Designing a minibinder against a bacterial thioredoxin-dependent peroxiredoxin

Target sequence: MSVEIGKPFPRFALPNQDGKTVKLEDFAGKWLVLYVYPKDDTPGCTIQGKSFTASKADFDDANIAVVGVSEDDVTSHKSFCDKFSFTIDLLADTRHELLKAAGVGQSEWKGTLYWDRTTFVIDPSGVLRRTYLKVKPDGHEQALLKDIAELKAQA

Starting binder, 66 residues: MSRFARRLIEVFREYLKEKPSRESIIEYIEDMAYDLAGYDPEDPEAAREFRRRILEALEEAEEEQQ

Modelled complex:
């Protein structure tokens, strides 16, 4: 893995579902949850997006931005967000620049490699504080809120 | 049945409203099975309830197409 707890998270500049470039620097002064998911419009990814959308007020109140990323393109992300009324940004990493730089693992399913469901917690200074590997969607958003509250208390 | 399994069934019911092809439905069910792996892998009662809910959703969708 090319990222390390306590070190700066890799820079990125990727379009969201509306074609707007989103950069790591845009989140300076906020905690950032960057969650990697394998593919738009699948059951687990839908639950994950719905859960983060449903909890957005809690994340906003805690000064935590939530942003998803997959290898799907901007058009796919737009359709996915519109279909389920997601209120979070989904970043299109079609060239795998961020996925590779962050060292995201891959798993095989029916002969195809998929990027593992992975979450990075990045502090207001752009430093990686937590990594969650092979994430199961259910309850993940509550665990993040709790864990980040604990990290803030340590500061 | 776990809370996650119940949510998968809810998402599945919404997906079926799109009237997907039979092949797409099979793929979606397989994706749900993959997502569920590791939650209740050795609980046969939970597995039977999940399967029953899948069949109910399919029957409901077929009835709406009549």
């Amino acid at each position: 893995m090319s990222v390390e707890i306590g070190k700066p998270f890799p820079r990125f500049a990727l379009p969201n579902q509306d074609g707007k470039t989103v950069k790591l620097e845009d989140f300076a002064g906020k905690w950032l949850v960057l969650y990697v998911y394998p593919k738009d419009d699948t059951p687990g990814c839908t639950i994950q997006g719905k859960s983060f959308t449903a909890s957005k007020a809690d994340f906003d109140d805690a000064n935590i931005a939530v942003v998803g990323v997959s290898e799907d393109d901007v058009t796919s992300h737009k359709s996915f967000c519109d279909k389920f009324s997601f209120t979070i940004d989904l970043l299109a990493d079609t060239r795998h620049e961020l996925l590779k730089a962050a060292g995201v693992g891959q798993s095989e399913w029916k002969g195809t490699l998929y990027w593992d469901r992975t979450t990075f917690v990045i502090d207001p200074s752009g430093v990686l504080r937590r990594t969650y590997l092979k994430v199961k969607p259910d309850g993940h958003e509550q665990a993040l809120l709790k864990d980040i509250a604990e990290l803030k208390a340590q500061a | 049945m776990s809370r996650f399994a119940r949510r998968l069934i809810e998402v599945f019911r919404e997906y079926l409203k799109e009237k997907p092809s039979r092949e797409s439905i099979i793929e979606y069910i397989e994706d749900m099975a993959y997502d569920l792996a590791g939650y209740d892998p050795e609980d046969p009662e939970a597995a039977r309830e999940f399967r029953r809910r899948i069949l109910e959703a399919l029957e409901e969708a077929e009835e709406e197409q009549q």

The site centres on the target's Pro43, Gly44, Thr46, Ile47, Lys50 and Ser51, all helical. Around them lie helical Lys83 and Phe84, Trp109 on a strand, and loops bearing Lys110, Arg117 and the stretch from Lys134 to Gly139. The binder faces this surface with the first two of its three helices. All structures and outcomes here are computed rather than measured, with changes in binding reflecting a model's assessment of each interface.

1. Is the phenylalanine 4 to arginine mutant predicted to be a stronger binder? No, a far weaker one. In the starting design, Phe4 on the first helix rests against the target's Ile47, Pro137 and Asp138. With arginine, the model cannot place the binder reliably. Arginine might seem a good partner for Asp138, but the nonpolar isoleucine and proline probably need the ring more than the aspartate needs a charge. The starting design remains the current lead.

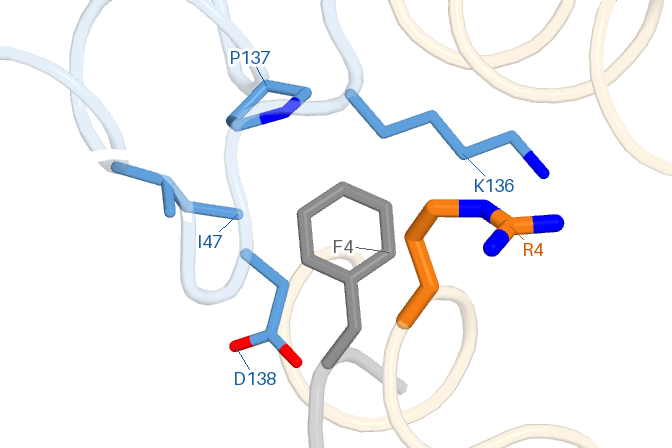
Phenylalanine 4 to arginine, with the old side chain in gray, the new one in orange, and the target's Ile47, Lys136, Pro137 and Asp138 in blue. Dashes in these pictures mark polar contacts in a single prediction; only those that persist from model to model count as bonds in the text.

2. With glutamate 30 changed to aspartate, would the binder be expected to hold the target more firmly? No, much less firmly. Glu30, on the second helix, lies against the target's Lys110 and forms a salt bridge with it, whereas Asp30 only grazes Lys110 and Trp109. The binder shifts, making some new contacts but losing those of its Phe4, Leu8 and Tyr39 with the target's Pro137, Pro43 and Lys136, respectively. The charge is unchanged, so the shorter reach is a likely cause. The replacement is dropped.

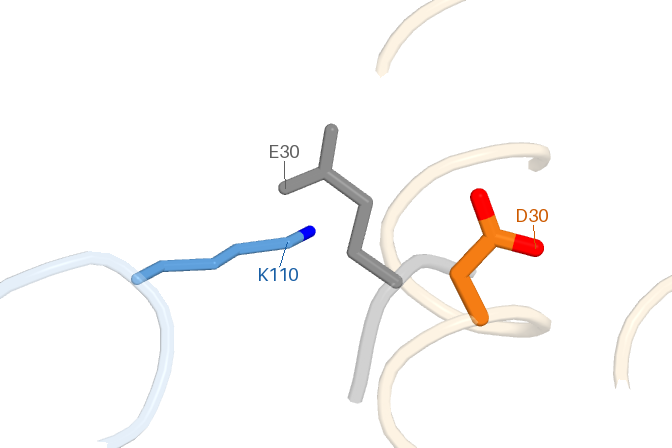
Glutamate 30 to aspartate, shown with the target's Lys110.

3. Would one anticipate weaker binding than the current lead's from aspartate 35 to threonine? Yes, weaker binding is predicted. Asp35, on the second helix, hydrogen-bonds to the backbone of the target's Gly44 and pairs with its Arg117. Thr35 hardly reaches either. Those losses may contribute, but threonine also branches close to the backbone and suits helices poorly, so its shape could be responsible. The current lead stands.

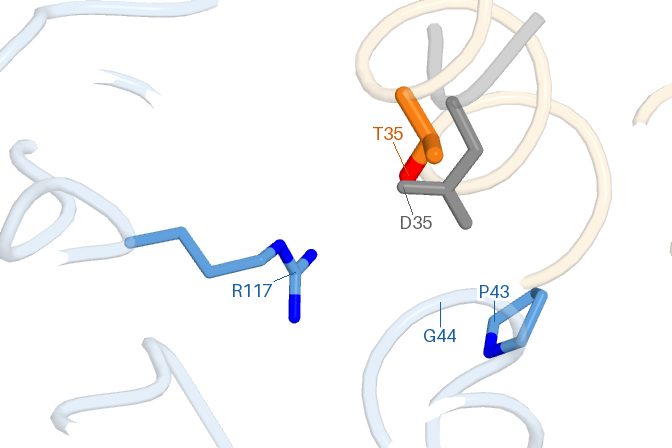
Aspartate 35 to threonine, shown with the target's Pro43, Gly44 and Arg117.

4. How does leucine 8 to aspartate affect recognition of the target? Predicted recognition suffers badly. Leu8, on the first helix, nestles against the target's Pro43 and Ile47, and the mutant yields no dependable bound structure. Burying a carboxylate means stripping away its water, and these two nonpolar side chains probably offer nothing in return. Leucine stays.

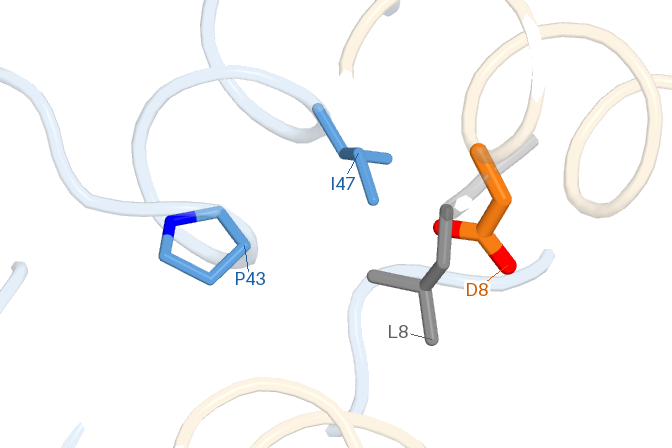
Leucine 8 to aspartate, shown with the target's Pro43 and Ile47.

5. Does combining glutamate 14 to arginine with methionine 32 to leucine give a stronger predicted binder? No, a much weaker one. In the current lead, Glu14 on the first helix pairs with the target's Lys50, and Met32 on the second touches its Pro43. The model finds no convincing way to seat the mutant. Arginine could repel the lysine, and branched leucine could fit less well than flexible methionine, but the two effects cannot be separated. Neither replacement is kept.

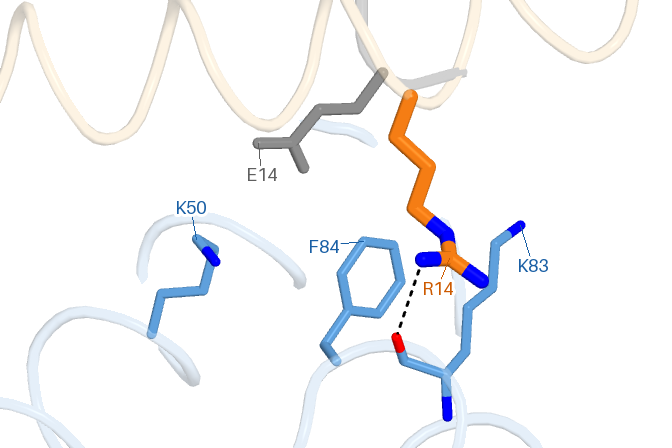
Glutamate 14 to arginine, shown with the target's Lys50, Lys83 and Phe84.

6. Would tyrosine 34 to glutamine give the binder a firmer modelled grip? Yes, a firmer one. Tyr34, on the second helix, leans on the target's Trp109. Gln34 keeps that contact and also reaches the target's Tyr114. A slim, flexible, polar side chain may settle beside the tryptophan more easily than a rigid ring does. This mutant becomes the current lead.

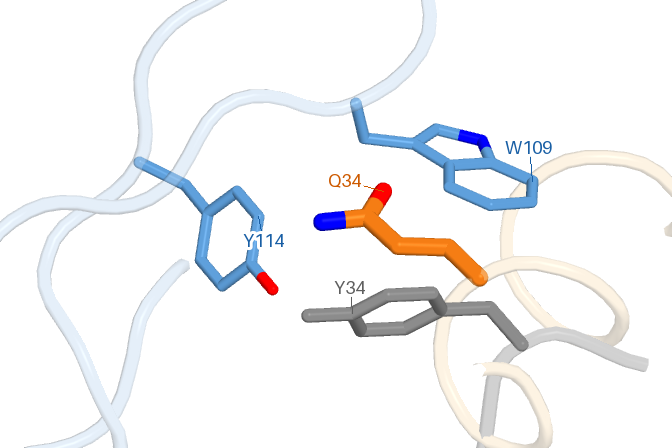
Tyrosine 34 to glutamine, shown with the target's Trp109 and Tyr114.

7. Should one expect arginine 7 to tyrosine, together with glutamate 14 to glutamine, to weaken binding? Yes, the predicted loss is large. On the current lead's first helix, Arg7 lies along the target's Ile47, hydrogen-bonds to Ser51 and pairs with Asp138. Tyr7 touches the target's Ile47, Lys50 and Ser51 without either polar bond. Gln14 gives up the salt bridge to the target's Lys50 and meets Lys83 and Phe84 instead. The binder shifts, and its Arg3 and Glu10 find new partners in the target's Glu141 and Lys50. These apparently cannot make up for the original pairings, though neither replacement can be blamed alone. Both are discarded.

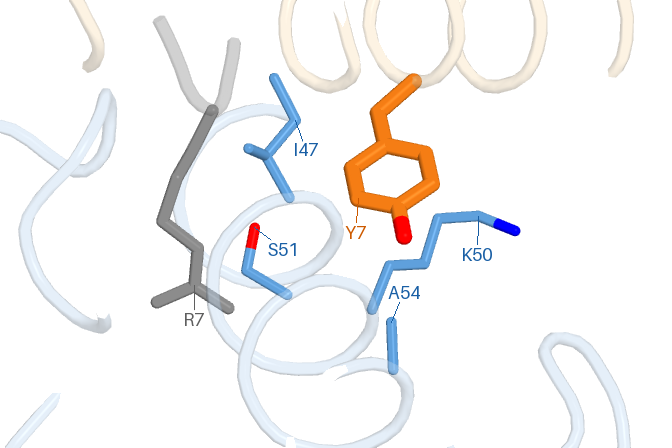
Arginine 7 to tyrosine, with the old binder laid onto the new pose, shown with the target's Ile47, Lys50, Ser51 and Ala54.

8. What happens to recognition with arginine 3 to lysine and glutamine 34 to tryptophan? It is predicted to decline. Arg3, early in the first helix, forms a salt bridge with the target's Asp138, which Lys3 scarcely contacts. Trp34 meets the target's Trp109 and Tyr114, just as glutamine does. The lost bridge or the bulkier ring could each be responsible, and the current lead is unchanged.

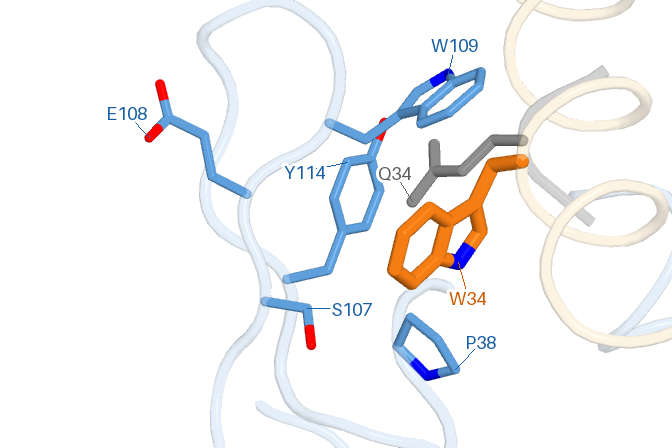
Glutamine 34 to tryptophan, shown with the target's Pro38, Ser107, Glu108, Trp109 and Tyr114.

9. Is the arginine 51 to isoleucine mutant a stronger binder in the model? No, it binds about as well. This position is on the third helix, and neither side chain has a lasting contact with the target. Elsewhere, the binder's Val11 picks up the target's Lys50 and its Gln34 loses Tyr114, with no evident net effect. The replacement is not adopted.

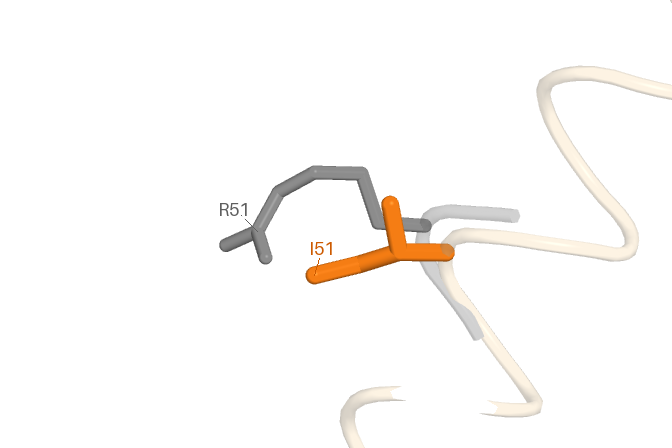
Arginine 51 to isoleucine, with no target residue close enough to draw.

10. With aspartate 35 to asparagine and glycine 38 to aspartate, would the binder be expected to hold on more firmly? Yes, more firmly. Both positions are on the second helix. Asn35 gives up the bonds to the target's Gly44 and Arg117, only brushing those residues and Pro137, and position 38 has no steady contact before or after. Elsewhere, the binder's Glu30 and Asp31 gain contact with the target's Trp109, and Val11 with Lys50, while Arg3 sits less closely against Asp138 and Gln34 leaves Tyr114. The contacts at the replaced positions do not explain the gain, and neither replacement can take sole credit. Evidently the Arg117 salt bridge is dispensable in this combination. Both are carried into the new current lead.

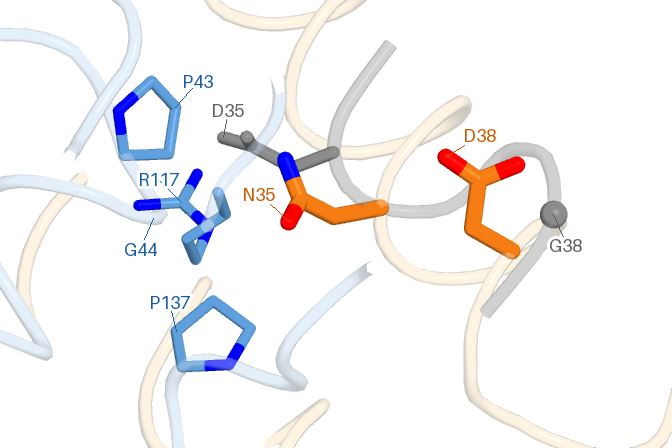
Aspartate 35 to asparagine and glycine 38 to aspartate, shown with the target's Pro43, Gly44, Arg117 and Pro137.

11. Would one anticipate poorer binding from glutamate 27 to lysine plus tyrosine 28 to valine? Yes, far poorer binding is predicted. On the second helix, Glu27 just skims the target's Trp109 and Lys110, while Tyr28 covers its Thr42 and Pro43. No trustworthy complex emerges for the mutant. Valine may be too small to cover the proline, and the new lysine may repel the target's Lys110; either could suffice. The current lead stays.

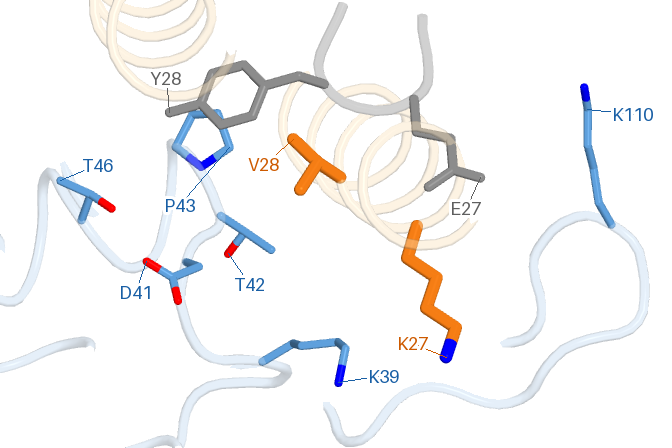
Tyrosine 28 to valine and glutamate 27 to lysine, shown with the target's Lys39, Asp41, Thr42, Pro43, Thr46 and Lys110.

12. How do glutamate 30 to aspartate and aspartate 31 to glutamate together affect recognition? Modelled recognition suffers. This time Asp30 keeps both the salt bridge to the target's Lys110 and the contact with Trp109. Its neighbour Glu31 retains the target's Pro43 and Trp109 and adds Thr42. The binder gains hydrogen bonds at Asn35 and Tyr39 but loses some packing at Phe4, Val11 and Tyr39. The contacts give no clear explanation, although exchanging the lengths of these two acids may disturb the overall seating. Neither replacement goes forward.

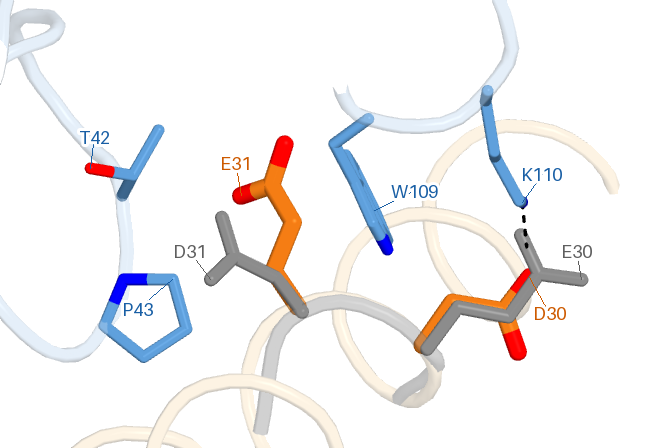
Aspartate 31 to glutamate and glutamate 30 to aspartate, shown with the target's Thr42, Pro43, Trp109 and Lys110.

13. Is a mutant with serine 24 to glutamate and glutamate 64 to alanine predicted to bind more strongly? No, it is predicted to be weaker. These positions, on the second and third helices, make no sustained target contact in either form. Yet the binder's Gln34 loses its packing and a hydrogen bond that it makes with the target's Trp109 in the current lead. The binder's Phe4 also parts from the target's Lys136, while Asp38 gains a backbone hydrogen bond there. The effect seems indirect, and its route is unclear. Both replacements are set aside.

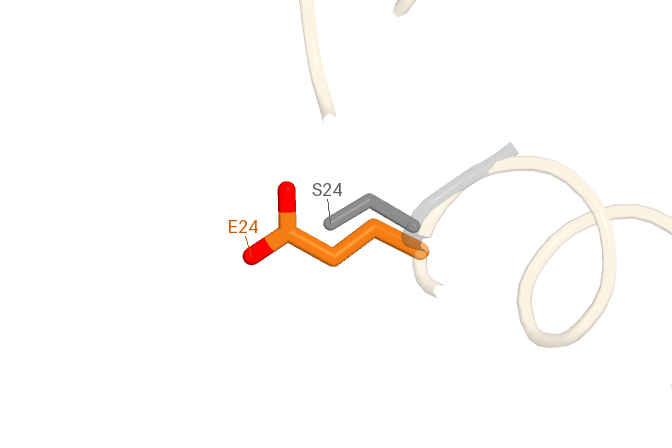
Serine 24 to glutamate, with no target residue close enough to draw.

14. If glutamine 34 became leucine, would the predicted hold be firmer? No, it would be much looser. Leu34 still touches the target's Trp109 but cannot form glutamine's hydrogen bond, and the binder's Asp31 loses contact with the same tryptophan. Since glutamine also outperforms tyrosine here, this position appears to favor a flexible polar group over hydrophobic bulk, despite its aromatic neighbour. Glutamine is retained.

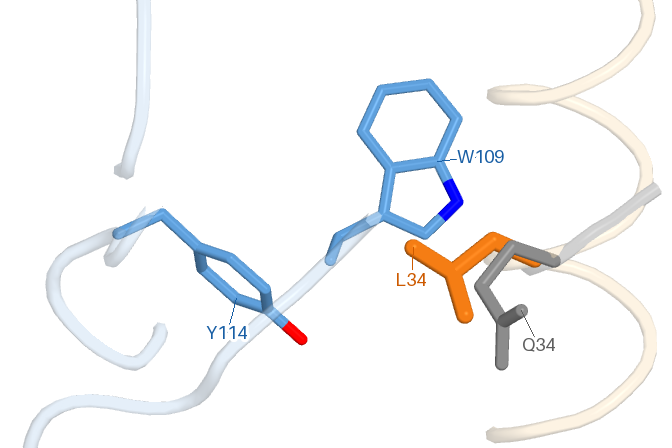
Glutamine 34 to leucine, shown with the target's Trp109 and Tyr114.

15. Should one expect lysine 17 to arginine to bind less well than the current lead? No, comparable binding is expected. Neither side chain engages the target consistently from this spot on the first helix, and the positive charge is preserved, which probably explains the indifference. The current lead keeps its lysine.

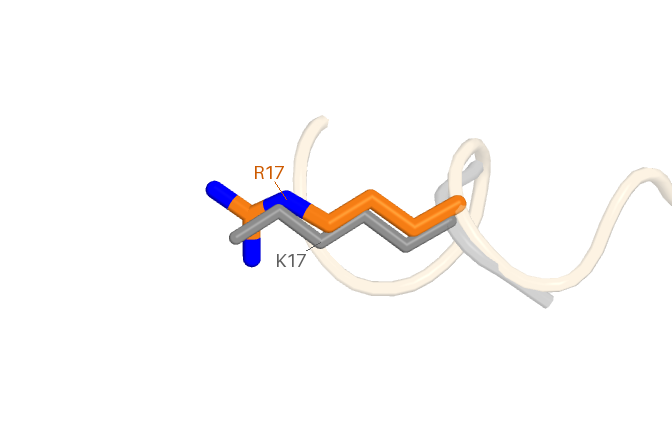
Lysine 17 to arginine, with no target residue close enough to draw.

16. What does alanine 47 to methionine do to recognition? Predicted recognition is essentially the same. This third-helix position has no regular contact with the target in either form, so the larger side chain presumably has nothing there to grip. The replacement is not taken up.

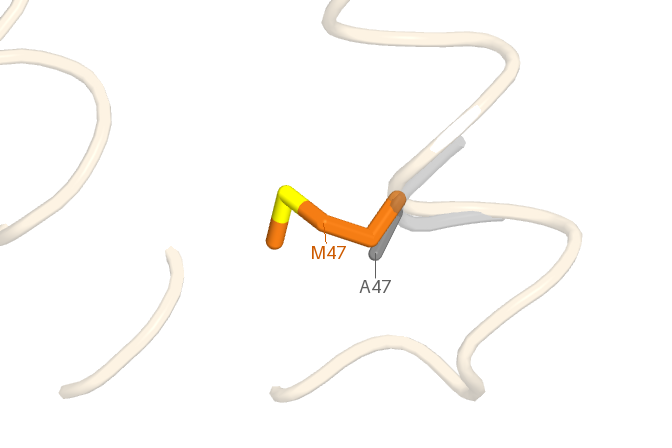
Alanine 47 to methionine, with no target residue close enough to draw.

The best design overall is mutant 10, which carries tyrosine 34 to glutamine, aspartate 35 to asparagine and glycine 38 to aspartate. It is predicted to bind far better than the starting design, and its interface is modelled with confidence.

Final binder: MSRFARRLIEVFREYLKEKPSRESIIEYIEDMAQNLADYDPEDPEAAREFRRRILEALEEAEEEQQ

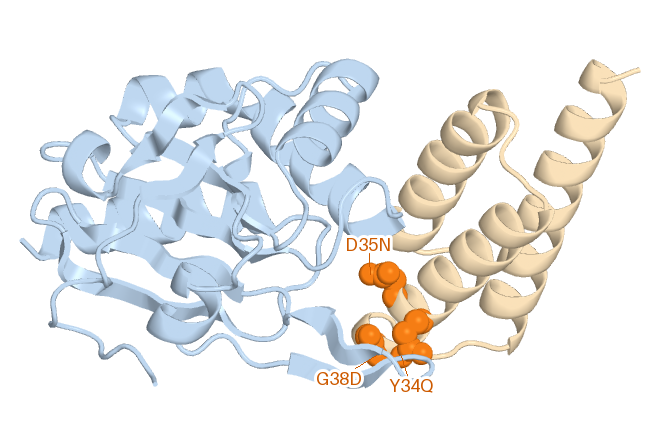
The whole final complex, with the target in pale blue, the binder in pale orange, and side chains that differ from the start as orange spheres.

For this target, the predictions favor a nonpolar centre surrounded by well-placed polar partners. The binder's Phe4 and Leu8 cover the target's Ile47, Pro137 and Pro43, and charging either position is very costly. The binder's Val11, Tyr28 and Met32 extend the cover over Pro43, while its Tyr39 and Asp40 engage the loop around the target's Lys136, though none of these is tested alone.

At the rim, the predictions favor keeping the binder's Arg3 and Arg7 opposite the target's Asp138, and its Glu14, Glu18 and Glu30 opposite the target's Lys50, Lys83 and Lys110, respectively. Only Glu30 is tested singly, and there length matters as well as charge. Beside the target's Trp109, the preferred binder residue is Gln34, slim and able to hydrogen-bond, with Asn35 and Asp38 favored as a pair farther along the helix.

The predictions argue against charges in the nonpolar centre, a shortened acid at binder position 30, leucine or a bulky ring at 34, and threonine at 35. Single replacements at positions 17, 47 and 51 bring no predicted benefit, and the paired change at 24 and 64 suggests that even residues off the interface can unsettle it.